Mutating a helical minibinder against a cyclophilin-like domain

The target is a cyclophilin TM1367-like domain-containing protein, or possibly one domain of it: MSTKIKIHTASTGYVEAEIIEEKNPETSKAIIDSLPFESSASTWGEEVYFSIPVDVNEEKSQQEVEIGDCGYWPSGNCFCIFFGRTPASSGDKPVAASPVNVFGRVLGDPKVFNKVKDGETIKVEKA

The starting binder is a 67-residue minibinder: QKKKKLKKIELIVEKAFRLGQQAMLNMIDRRLQAGEELTEEDYEEIVRGMFRMMELAIKKELRKLLQ

The predicted pose of the binder on its target:
Amino acid sequence: MSTKIKIHTASTGYVEAEIIEEKNPETSKAIIDSLPFESSASTWGEEVYFSIPVDVNEEKSQQEVEIGDCGYWPSGNCFCIFFGRTPASSGDKPVAASPVNVFGRVLGDPKVFNKVKDGETIKVEKA
Amino acid sequence: QKKKKLKKIELIVEKAFRLGQQAMLNMIDRRLQAGEELTEEDYEEIVRGMFRMMELAIKKELRKLLQ
């Protein structure tokens, strides 16, 4: 059974995502246990990221990810949402600036996050 | 006491700068190895990412120090 979360900004409304526990189980558990949280969104190409109250180590991290992935960046305690090319990408796949622990996937069209602006309030809670 | 705390801050900042430098150079190298010709805008976005990474890493470590 997978945990579903909902992500909210004024620009996107509610967007559902699914926690994928088997990839990075310690990260996934820590994220679930810390819900709900609220932060200020930042953008970087087709990536939205924001600080969260989760402090876990690098797990089975990766730098190249898939469109729709939610990743946790240990060095900055950030929840990252990847929906296309970043400035680190050399092709069409998202590339994180440094390795992230993938812990989830946006349900539906992740390109809706193109609407998010720097500084916008972002909230995450169990669905 | 104050000199000891300042030395810890210095080490935090030095580490963050090294991580940011490595990340920036790796991002550039990755795209150049793929055969891309990077524009000024591309470099500006890579640099912005580097500084944001450094900012967040420093903030994380300073928060720990102040606890």
């Amino acid at each position: 059974m997978s945990t579903k979360i909902k992500i909210h900004t004024a620009s996107t409304g509610y967007v559902e995502a699914e926690i994928i526990e088997e990839k990075n189980p310690e990260t996934s558990k820590a994220i679930i246990d810390s819900l709900p949280f609220e932060s200020s969104a930042s953008t970087w190409g087709e990536e939205v990221y924001f600080s969260i109250p989760v402090d876990v180590n690098e797990e089975k991290s990766q730098q190249e990810v898939e469109i729709g992935d939610c990743g946790y960046w240990p060095s900055g305690n950030c929840f990252c949402i990847f929906f296309g090319r970043t400035p680190a990408s050399s092709g069409d796949k998202p590339v994180a600036a440094s390795p992230v622990n993938v812990f989830g996937r946006v349900l539906g069209d992740p390109k809706v996050f193109n609407k998010v602006k720097d500084g916008e309030t972002i909230k995450v809670e169990k669905a | 006491q104050k000199k000891k705390k300042l030395k810890k801050i210095e080490l935090i900042v030095e580490k963050a700068f090294r991580l940011g430098q490595q990340a920036m150079l790796n991002m550039i190298d990755r795209r150049l190895q793929a055969g891309e010709e990077l524009t000024e805008e591309d470099y500006e976005e890579i640099v912005r990412g580097m500084f944001r990474m450094m900012e967040l890493a420093i903030k994380k470590e300073l928060r720990k120090l102040l606890q």

The site centres on the target's aromatic Trp44, Tyr49 and Trp73, with Glu47 and Ala97 beside them. Around these lie a target loop running from Arg85 through Pro87 to Ser90, the stretch from Pro74 to Asn77, and the acidic Asp55, Glu64 and Asp118. The binder has two helices joined by a loop, and initially no reliable placement on the target. All structures and outcomes here are computed predictions, plausible but untested by experiment. Each variant is made from the best design so far, which I call the parent.

1. The first variant has leucine in place of Ala34 on helix 1 and tyrosine in place of Lys60 on helix 2. Neither original residue has contacts we can trust. The predicted interface is worse, so the starting design remains the parent. This variant also fails to settle on the target, leaving no contacts to explain the loss.

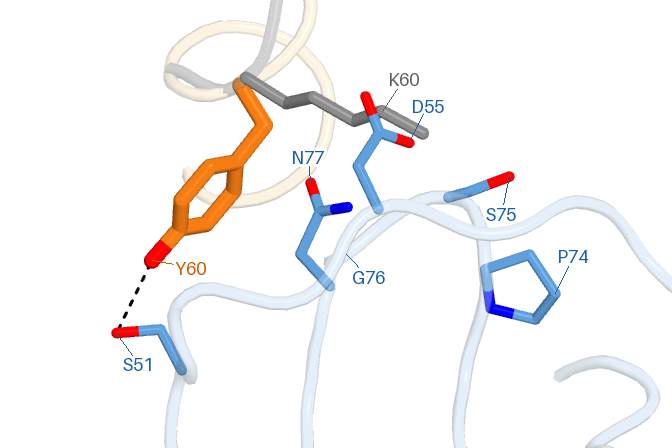
Tyrosine in place of binder Lys60, near target Ser51, Asp55 and Pro74 to Asn77, with the old side chain gray, the new one orange and target residues blue. Only one of the repeated predictions is pictured each time, with dashes for its possible hydrogen bonds; some don't hold up in repeat predictions, and the text doesn't count them.

2. Next is arginine in place of Met53 on helix 2, again with no defined contacts beforehand. With arginine there, the design is predicted to bind far better, and it becomes the parent. It now adopts a definite pose, with Arg53 lying against the target's Trp44, Tyr49, Trp73 and Ala97 and forming a salt bridge to its Glu47. Arginine's flat, positive end suits aromatic rings beside an acid, which probably helps fix the binder's position.

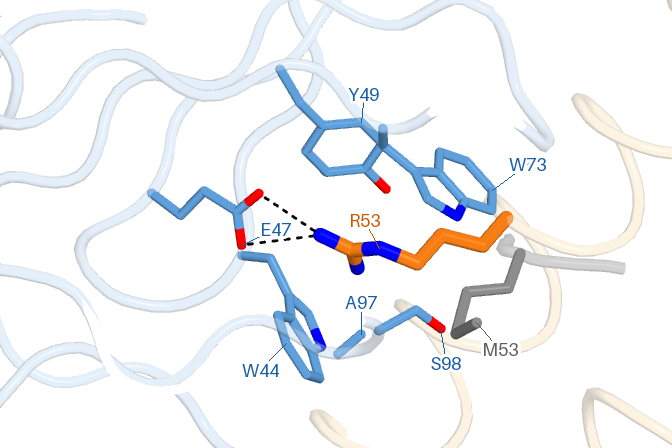
Arginine in place of binder Met53, among target Trp44, Glu47, Tyr49, Trp73 and Ala97.

3. This variant puts glutamate in place of Ala34, which grazes target Ser90, and threonine in place of Ile46 on helix 2, which rests on target Pro87. Set against the parent, it is expected to bind far more weakly. Glu34 finds no lasting partner, and Thr46 only brushes target Trp44 and Pro87. The binder shifts, and helix 1 exchanges several contacts. I suspect the loss of nonpolar packing on the proline, though the two mutations cannot be separated here.

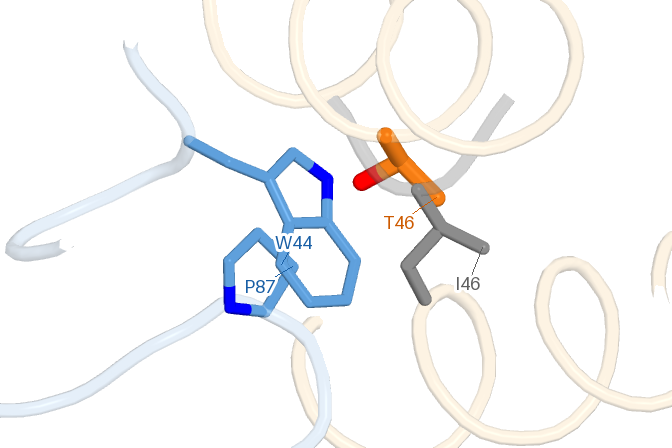
Threonine in place of binder Ile46, beside target Trp44 and Pro87.

4. Now we have alanine in place of Met27 on helix 1 and isoleucine in place of Met50 on helix 2. Met27 lies against target Trp44, Ala88 and Ala97, while Met50 just reaches that same Ala97. The modelled affinity is far higher than the parent's, and both mutations are carried forward. Ala27 keeps only target Ala88, and Ile50 lightly touches target Trp44 and Ala97. Binder Asn26 gains a hydrogen bond to target Gln63. Binder Arg30 leaves the backbone of target Ala88 for a salt bridge with target Glu64 and contact with target Val95, while binder Arg31 loses some loop packing. Removing bulk may let helix 1 seat differently, but the credit belongs to the pair.

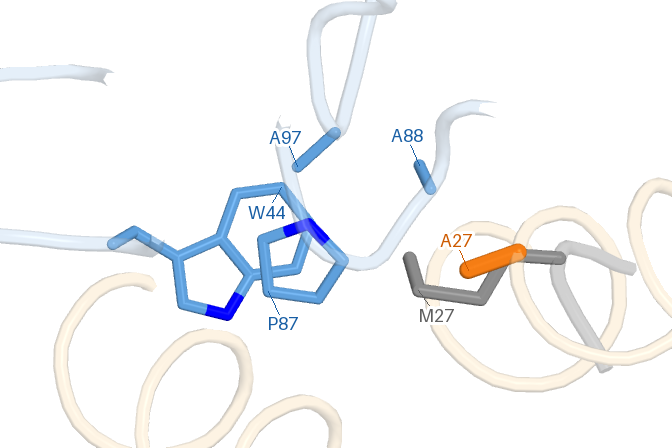
Alanine in place of binder Met27, near target Trp44, Pro87, Ala88 and Ala97.

5. The mutation here is arginine in place of Lys60. The lysine pairs with target Asp55, hydrogen-bonds to the target's Pro74 backbone and Asn77, and lies along its Gly76 and Asn77. With arginine, the design is predicted to rank below the parent as a binder. Arg60 keeps most of these contacts and adds target Ser75, but lacks the bond to Pro74. Lysine's compact tip may fit this polar spot better than a broad guanidinium group.

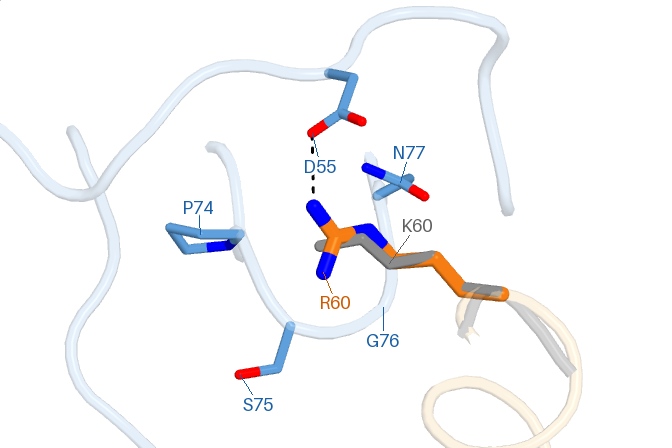
Arginine in place of binder Lys60, with target Asp55 and Pro74 to Asn77.

6. Take lysine in place of Leu32, a helix 1 residue with no persistent target contact. My read of the prediction is no real difference in affinity, and the parent stays. Lys32 does not engage the target either, which probably explains the tolerance. Elsewhere, binder Ala34 gains contact with target Ser90, and binder Lys60 loses its hydrogen bond to target Asn77.

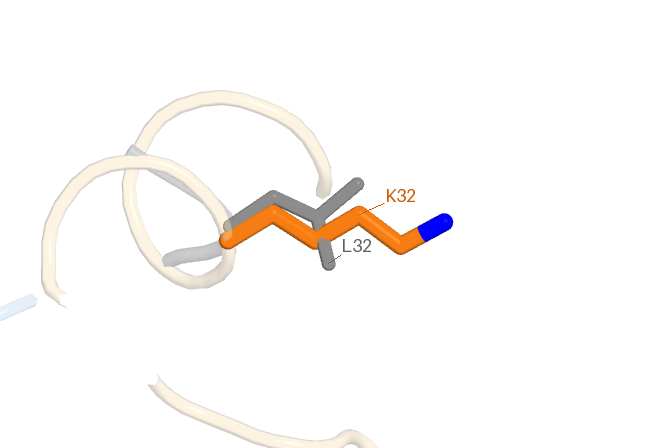
Lysine in place of binder Leu32, with no target residue near enough to draw.

7. Next door comes tyrosine in place of Arg31. This arginine hydrogen-bonds to the backbone of target Pro87, while sitting close to the like charge of target Arg85. The modelled interface binds far worse. Tyr31 keeps the backbone bond and even adds a hydrogen bond to Arg85, although binder Lys60 loses its bond to target Asn77. Relieving an apparent repulsion looks attractive, and the contacts do not account for so large a loss.

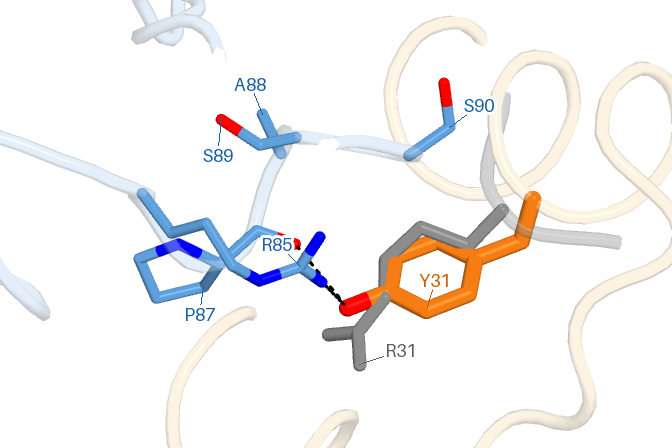
Tyrosine in place of binder Arg31, beside target Arg85 and Pro87 to Ser90.

8. This variant combines aspartate in place of Glu45, on helix 2, with arginine in place of Lys60. Glu45 lies against target Trp44 and Pro87 and makes a backbone hydrogen bond to that tryptophan; Lys60 holds target Asp55, Pro74, Gly76 and Asn77. With both in place, predicted binding is far worse. Asp45 keeps the hydrogen bond but loses the tryptophan packing, and Arg60 loses target Pro74 and Gly76. The salt bridge from binder Arg48 to target Asp118 also goes. Since Arg60 alone costs less, the shorter acid probably adds to the damage.

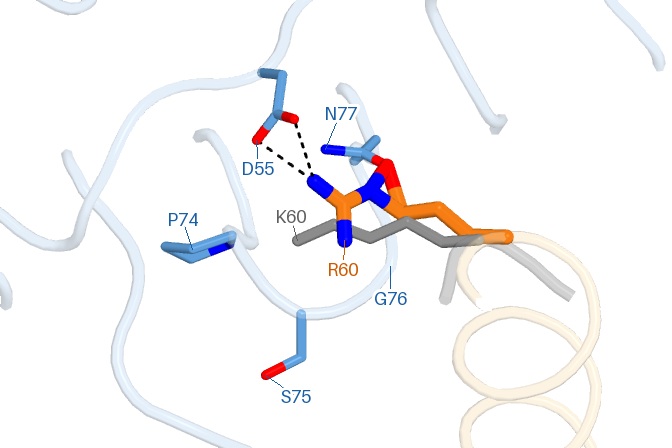
Arginine in place of binder Lys60 in the Asp45 variant, near target Asp55 and Pro74 to Asn77.

9. Here tyrosine stands in place of Arg52, a helix 2 residue that hydrogen-bonds to target Ser42 and leans on target Tyr49. Variant and parent are computed to bind about equally, so the parent is kept. Tyr52 retains the Tyr49 contact without the hydrogen bond, and binder Leu56 moves from target Tyr49 to target Trp73. Packing may matter more than charge at position 52.

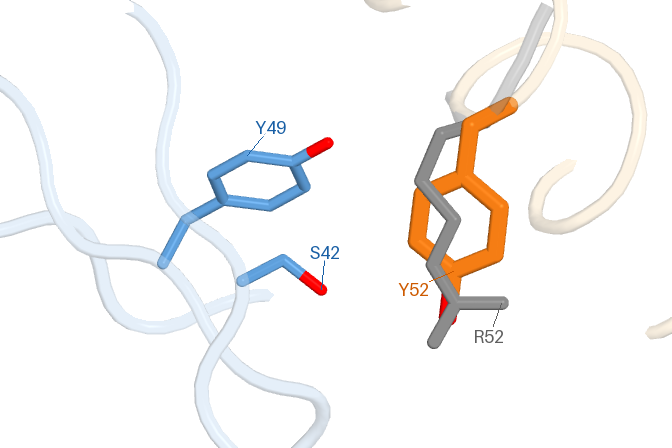
Tyrosine in place of binder Arg52, with target Ser42 and Tyr49.

10. Now consider tyrosine in place of Arg53, which contacts the target's three aromatic residues and Ala97 and pairs with its Glu47. The predicted affinity is lower than the parent's. Tyr53 keeps all four packing partners, but offers the glutamate a hydrogen bond instead of a salt bridge. A neutral hydroxyl seems an incomplete substitute for the positive charge.

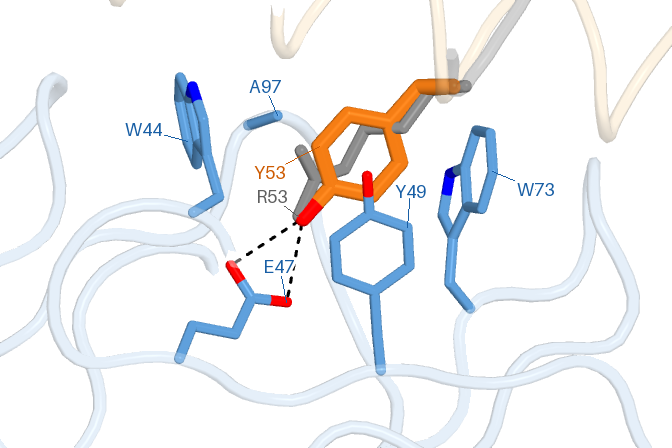
Tyrosine in place of binder Arg53, among target Trp44, Glu47, Tyr49, Trp73 and Ala97.

11. Phenylalanine in place of Arg53 alters the same contact with the target's aromatic cluster and Glu47. As a binder, this design is expected to rank below the parent. Phe53 preserves the packing but has no polar group for the glutamate. New contacts from binder Leu19 to target Trp73 and binder Ala23 to target Ala97 do not make up the difference, suggesting again that a ring supplies only part of what arginine does.

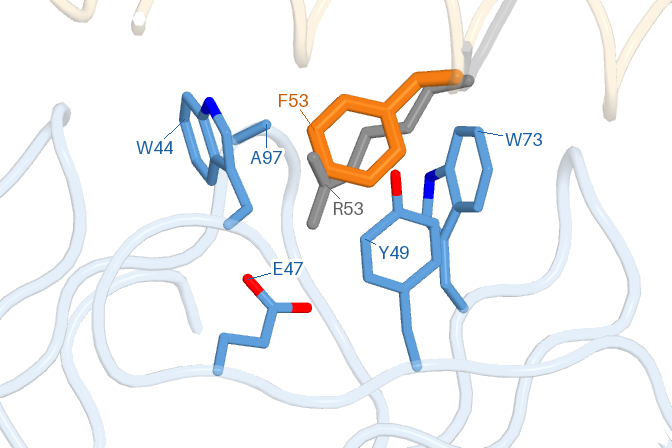
Phenylalanine in place of binder Arg53, among target Trp44, Glu47, Tyr49, Trp73 and Ala97.

12. This variant has glutamine in place of Arg31, the residue near target Arg85 that bonds to the target's Pro87 backbone. I read the prediction as a large loss in affinity. Gln31 keeps the backbone bond and removes the like-charge pairing, while binder Asn26 loses its hydrogen bond to target Gln63. Two different neutral replacements have now fared poorly. Arginine may help position helix 1, but its own contacts do not show how.

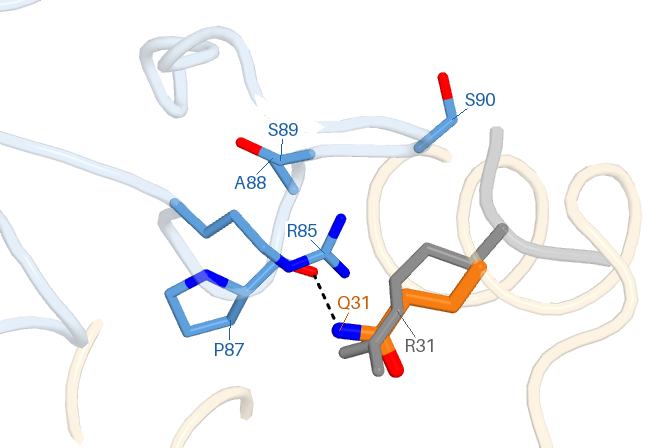
Glutamine in place of binder Arg31, beside target Arg85 and Pro87 to Ser90.

13. On helix 2, glutamine in place of Met54 accompanies arginine in place of Lys60. Met54 has no stable target partner, whereas Lys60 links target Asp55 with the Pro74 to Asn77 stretch. The interface is computed to bind worse. Gln54 only skims target Trp73, and Arg60 retains only target Asn77. Binder Arg48 releases target Thr43 and Asp118, with binder Arg52 taking over the aspartate. Arg60 could explain the loss by itself, so the glutamine's effect is unclear.

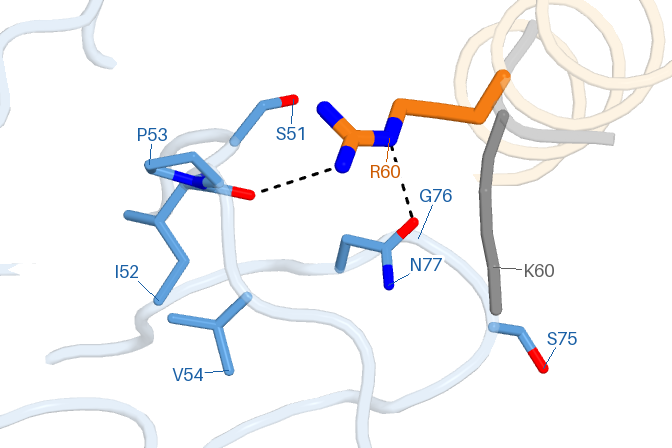
Arginine in place of binder Lys60 in the Gln54 variant, near target Ser51 to Val54 and Ser75 to Asn77.

14. Next come leucine in place of Ala23 on helix 1 and aspartate in place of Glu36 in the binder's loop. Ala23 grazes target Ala97 and Ser98, and Glu36 forms a salt bridge with target Arg85. With these in place, predicted binding is much the same, and neither is kept. Leu23 rests on target Ser98, while Asp36 gives up the salt bridge and touches target Ser90. Either that bridge is worth little or the new contacts offset it.

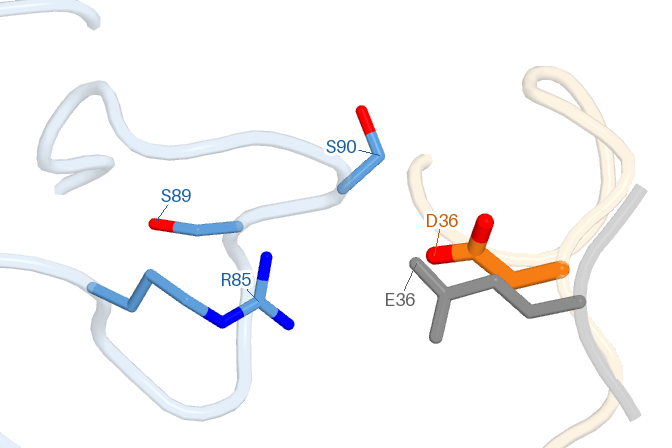
Aspartate in place of binder Glu36, with target Arg85, Ser89 and Ser90.

15. Alanine in place of Ile46 changes the side chain that rests on target Pro87. Compared with the parent, the variant is modelled as binding far more weakly. Ala46 makes a backbone hydrogen bond to target Trp44 but loses the proline, and binder Asn26 loses target Gln63. Together with the threonine in variant 3, this suggests that position 46 needs a substantial nonpolar side chain to cover the proline ring.

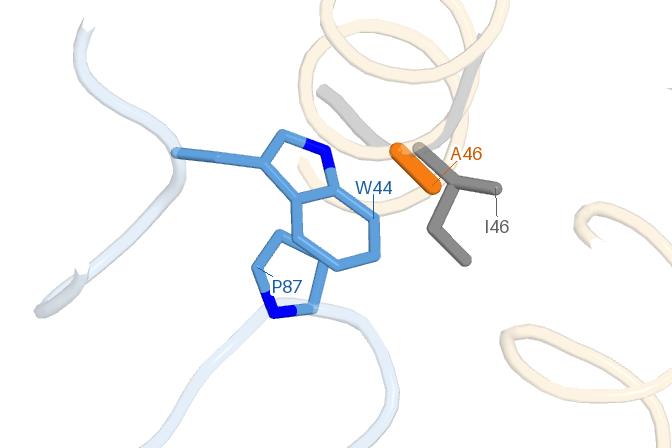
Alanine in place of binder Ile46, beside target Trp44 and Pro87.

16. This variant pairs leucine in place of Ala23 with methionine in place of Arg53. The alanine lightly contacts target Ala97 and Ser98; the arginine engages the target's aromatic cluster and Glu47. The computed affinity is about the same, and the parent stands. Met53 keeps all four packing partners without the salt bridge, and Leu23 lies against both target Ala97 and Ser98. So the charge at 53 is not indispensable in this setting, perhaps because flexible methionine fits the cluster and leucine adds compensating contact.

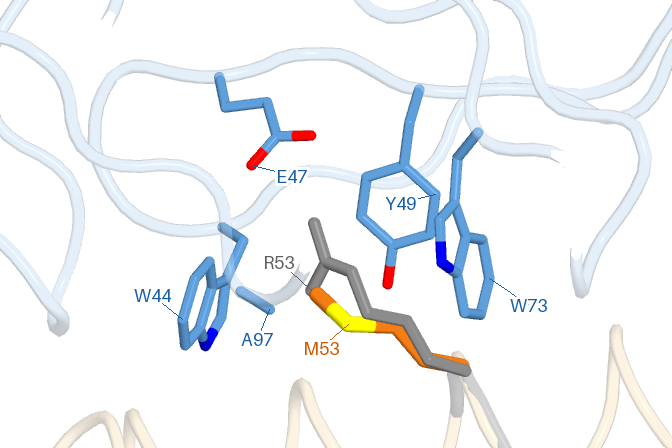
Methionine in place of binder Arg53 in the Leu23 variant, among target Trp44, Glu47, Tyr49, Trp73 and Ala97.

17. Here methionine in place of Arg53 comes with arginine in place of Lys60, changing the partners of target Glu47 and Asp55 respectively. The design is predicted to rank below the parent as a binder. Met53 loses target Glu47 and Tyr49. Arg60 keeps all the lysine's contacts, including the bond to target Pro74, but binder Lys64 loses its salt bridge to target Asp55. Either mutation may contribute, and preserving the Pro74 bond is evidently not enough.

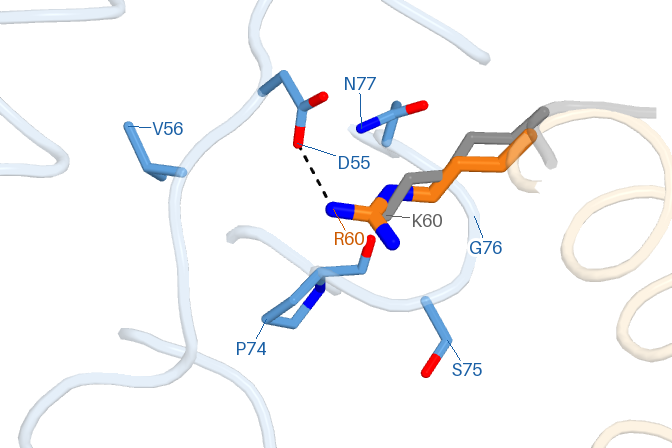
Arginine in place of binder Lys60 in the Met53 variant, near target Asp55, Val56 and Pro74 to Asn77.

18. Leucine in place of Ala23 now appears alone, where the alanine just reaches target Ala97 and Ser98. My read is no real change in predicted affinity, so the parent is retained. Leu23 settles against target Ser98, while binder Ala57 loses target Ser75 and binder Lys60 loses its hydrogen bond to target Asn77. The local gain may be cancelled by these small losses on helix 2.

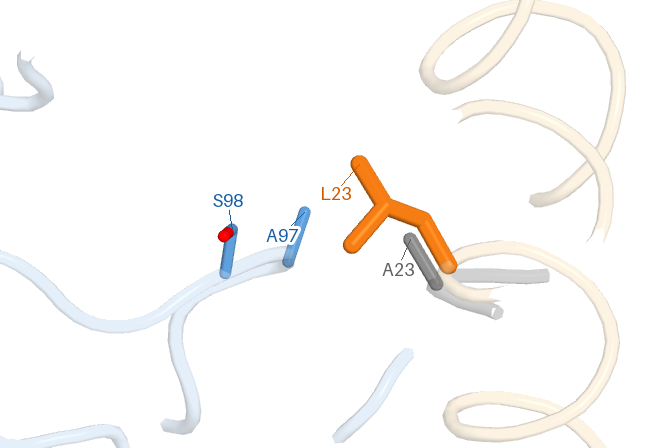
Leucine in place of binder Ala23, with target Ala97 and Ser98.

19. This variant has aspartate in place of Glu45, which lies on target Trp44 and Pro87, and methionine in place of Arg53, which meets the target's aromatic cluster and Glu47. The interface is predicted to bind worse. Neither new side chain packs against target Trp44, and Met53 keeps only target Trp73 and Ala97. As in variant 8, binder Arg48 loses target Asp118. Thinner packing and lost salt bridges probably both count, though neither mutation can be singled out.

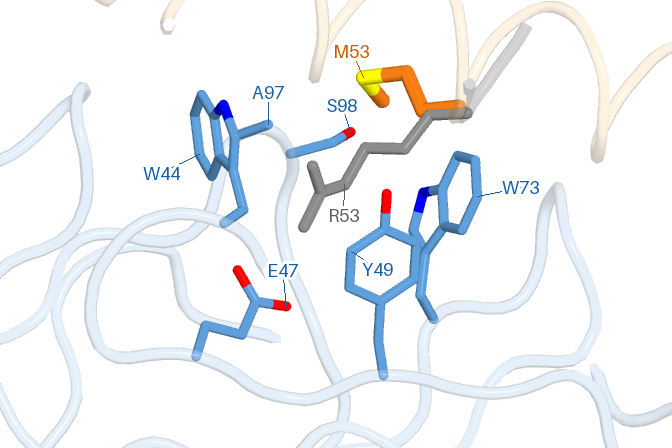
Methionine in place of binder Arg53 in the Asp45 variant, among target Trp44, Glu47, Tyr49, Trp73 and Ala97.

The best design overall is variant 4, carrying Ala27, Ile50 and Arg53. It has a confidently modelled interface and is predicted to bind far better than the start. Its sequence is: QKKKKLKKIELIVEKAFRLGQQAMLNAIDRRLQAGEELTEEDYEEIVRGIFRRMELAIKKELRKLLQ

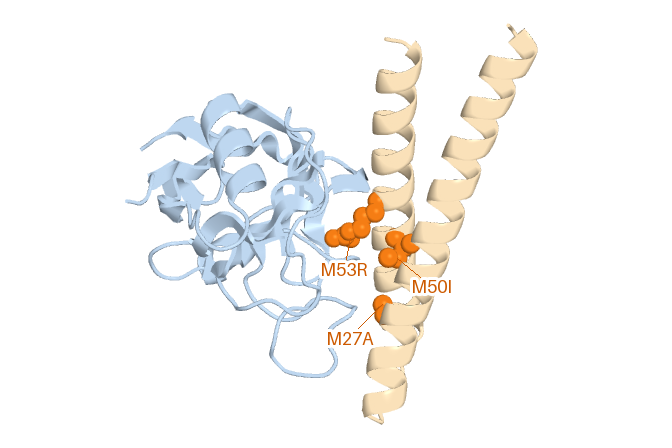
The whole final complex, with the target pale blue, the binder pale orange and the side chains that differ from the start as orange spheres.

For this target, the predictions favor a helix that covers the aromatic cluster and offers positive charges to the surrounding acids. At binder position 53 they favor arginine, which both contacts the rings and pairs with target Glu47. Aromatic replacements do worse, and methionine keeps pace only alongside Leu23. Position 46 wants a nonpolar side chain such as isoleucine on target Pro87, and position 60 wants lysine between target Asp55 and Asn77. Glutamate looks preferable to aspartate at 45, although that evidence comes from paired mutations.

On helix 1, the predictions favor a small residue at 27, tested together with Ile50, with binder Asn26 and Arg30 reaching target Gln63 and Glu64. They strongly favor arginine at 31 despite the nearby positive charge. Binder positions 23, 32, 36 and 52 tolerate the substitutions tried, without gain. The changes to avoid are shrinking Ile46, replacing Arg31 with tyrosine or glutamine, and treating arginine as interchangeable with Lys60.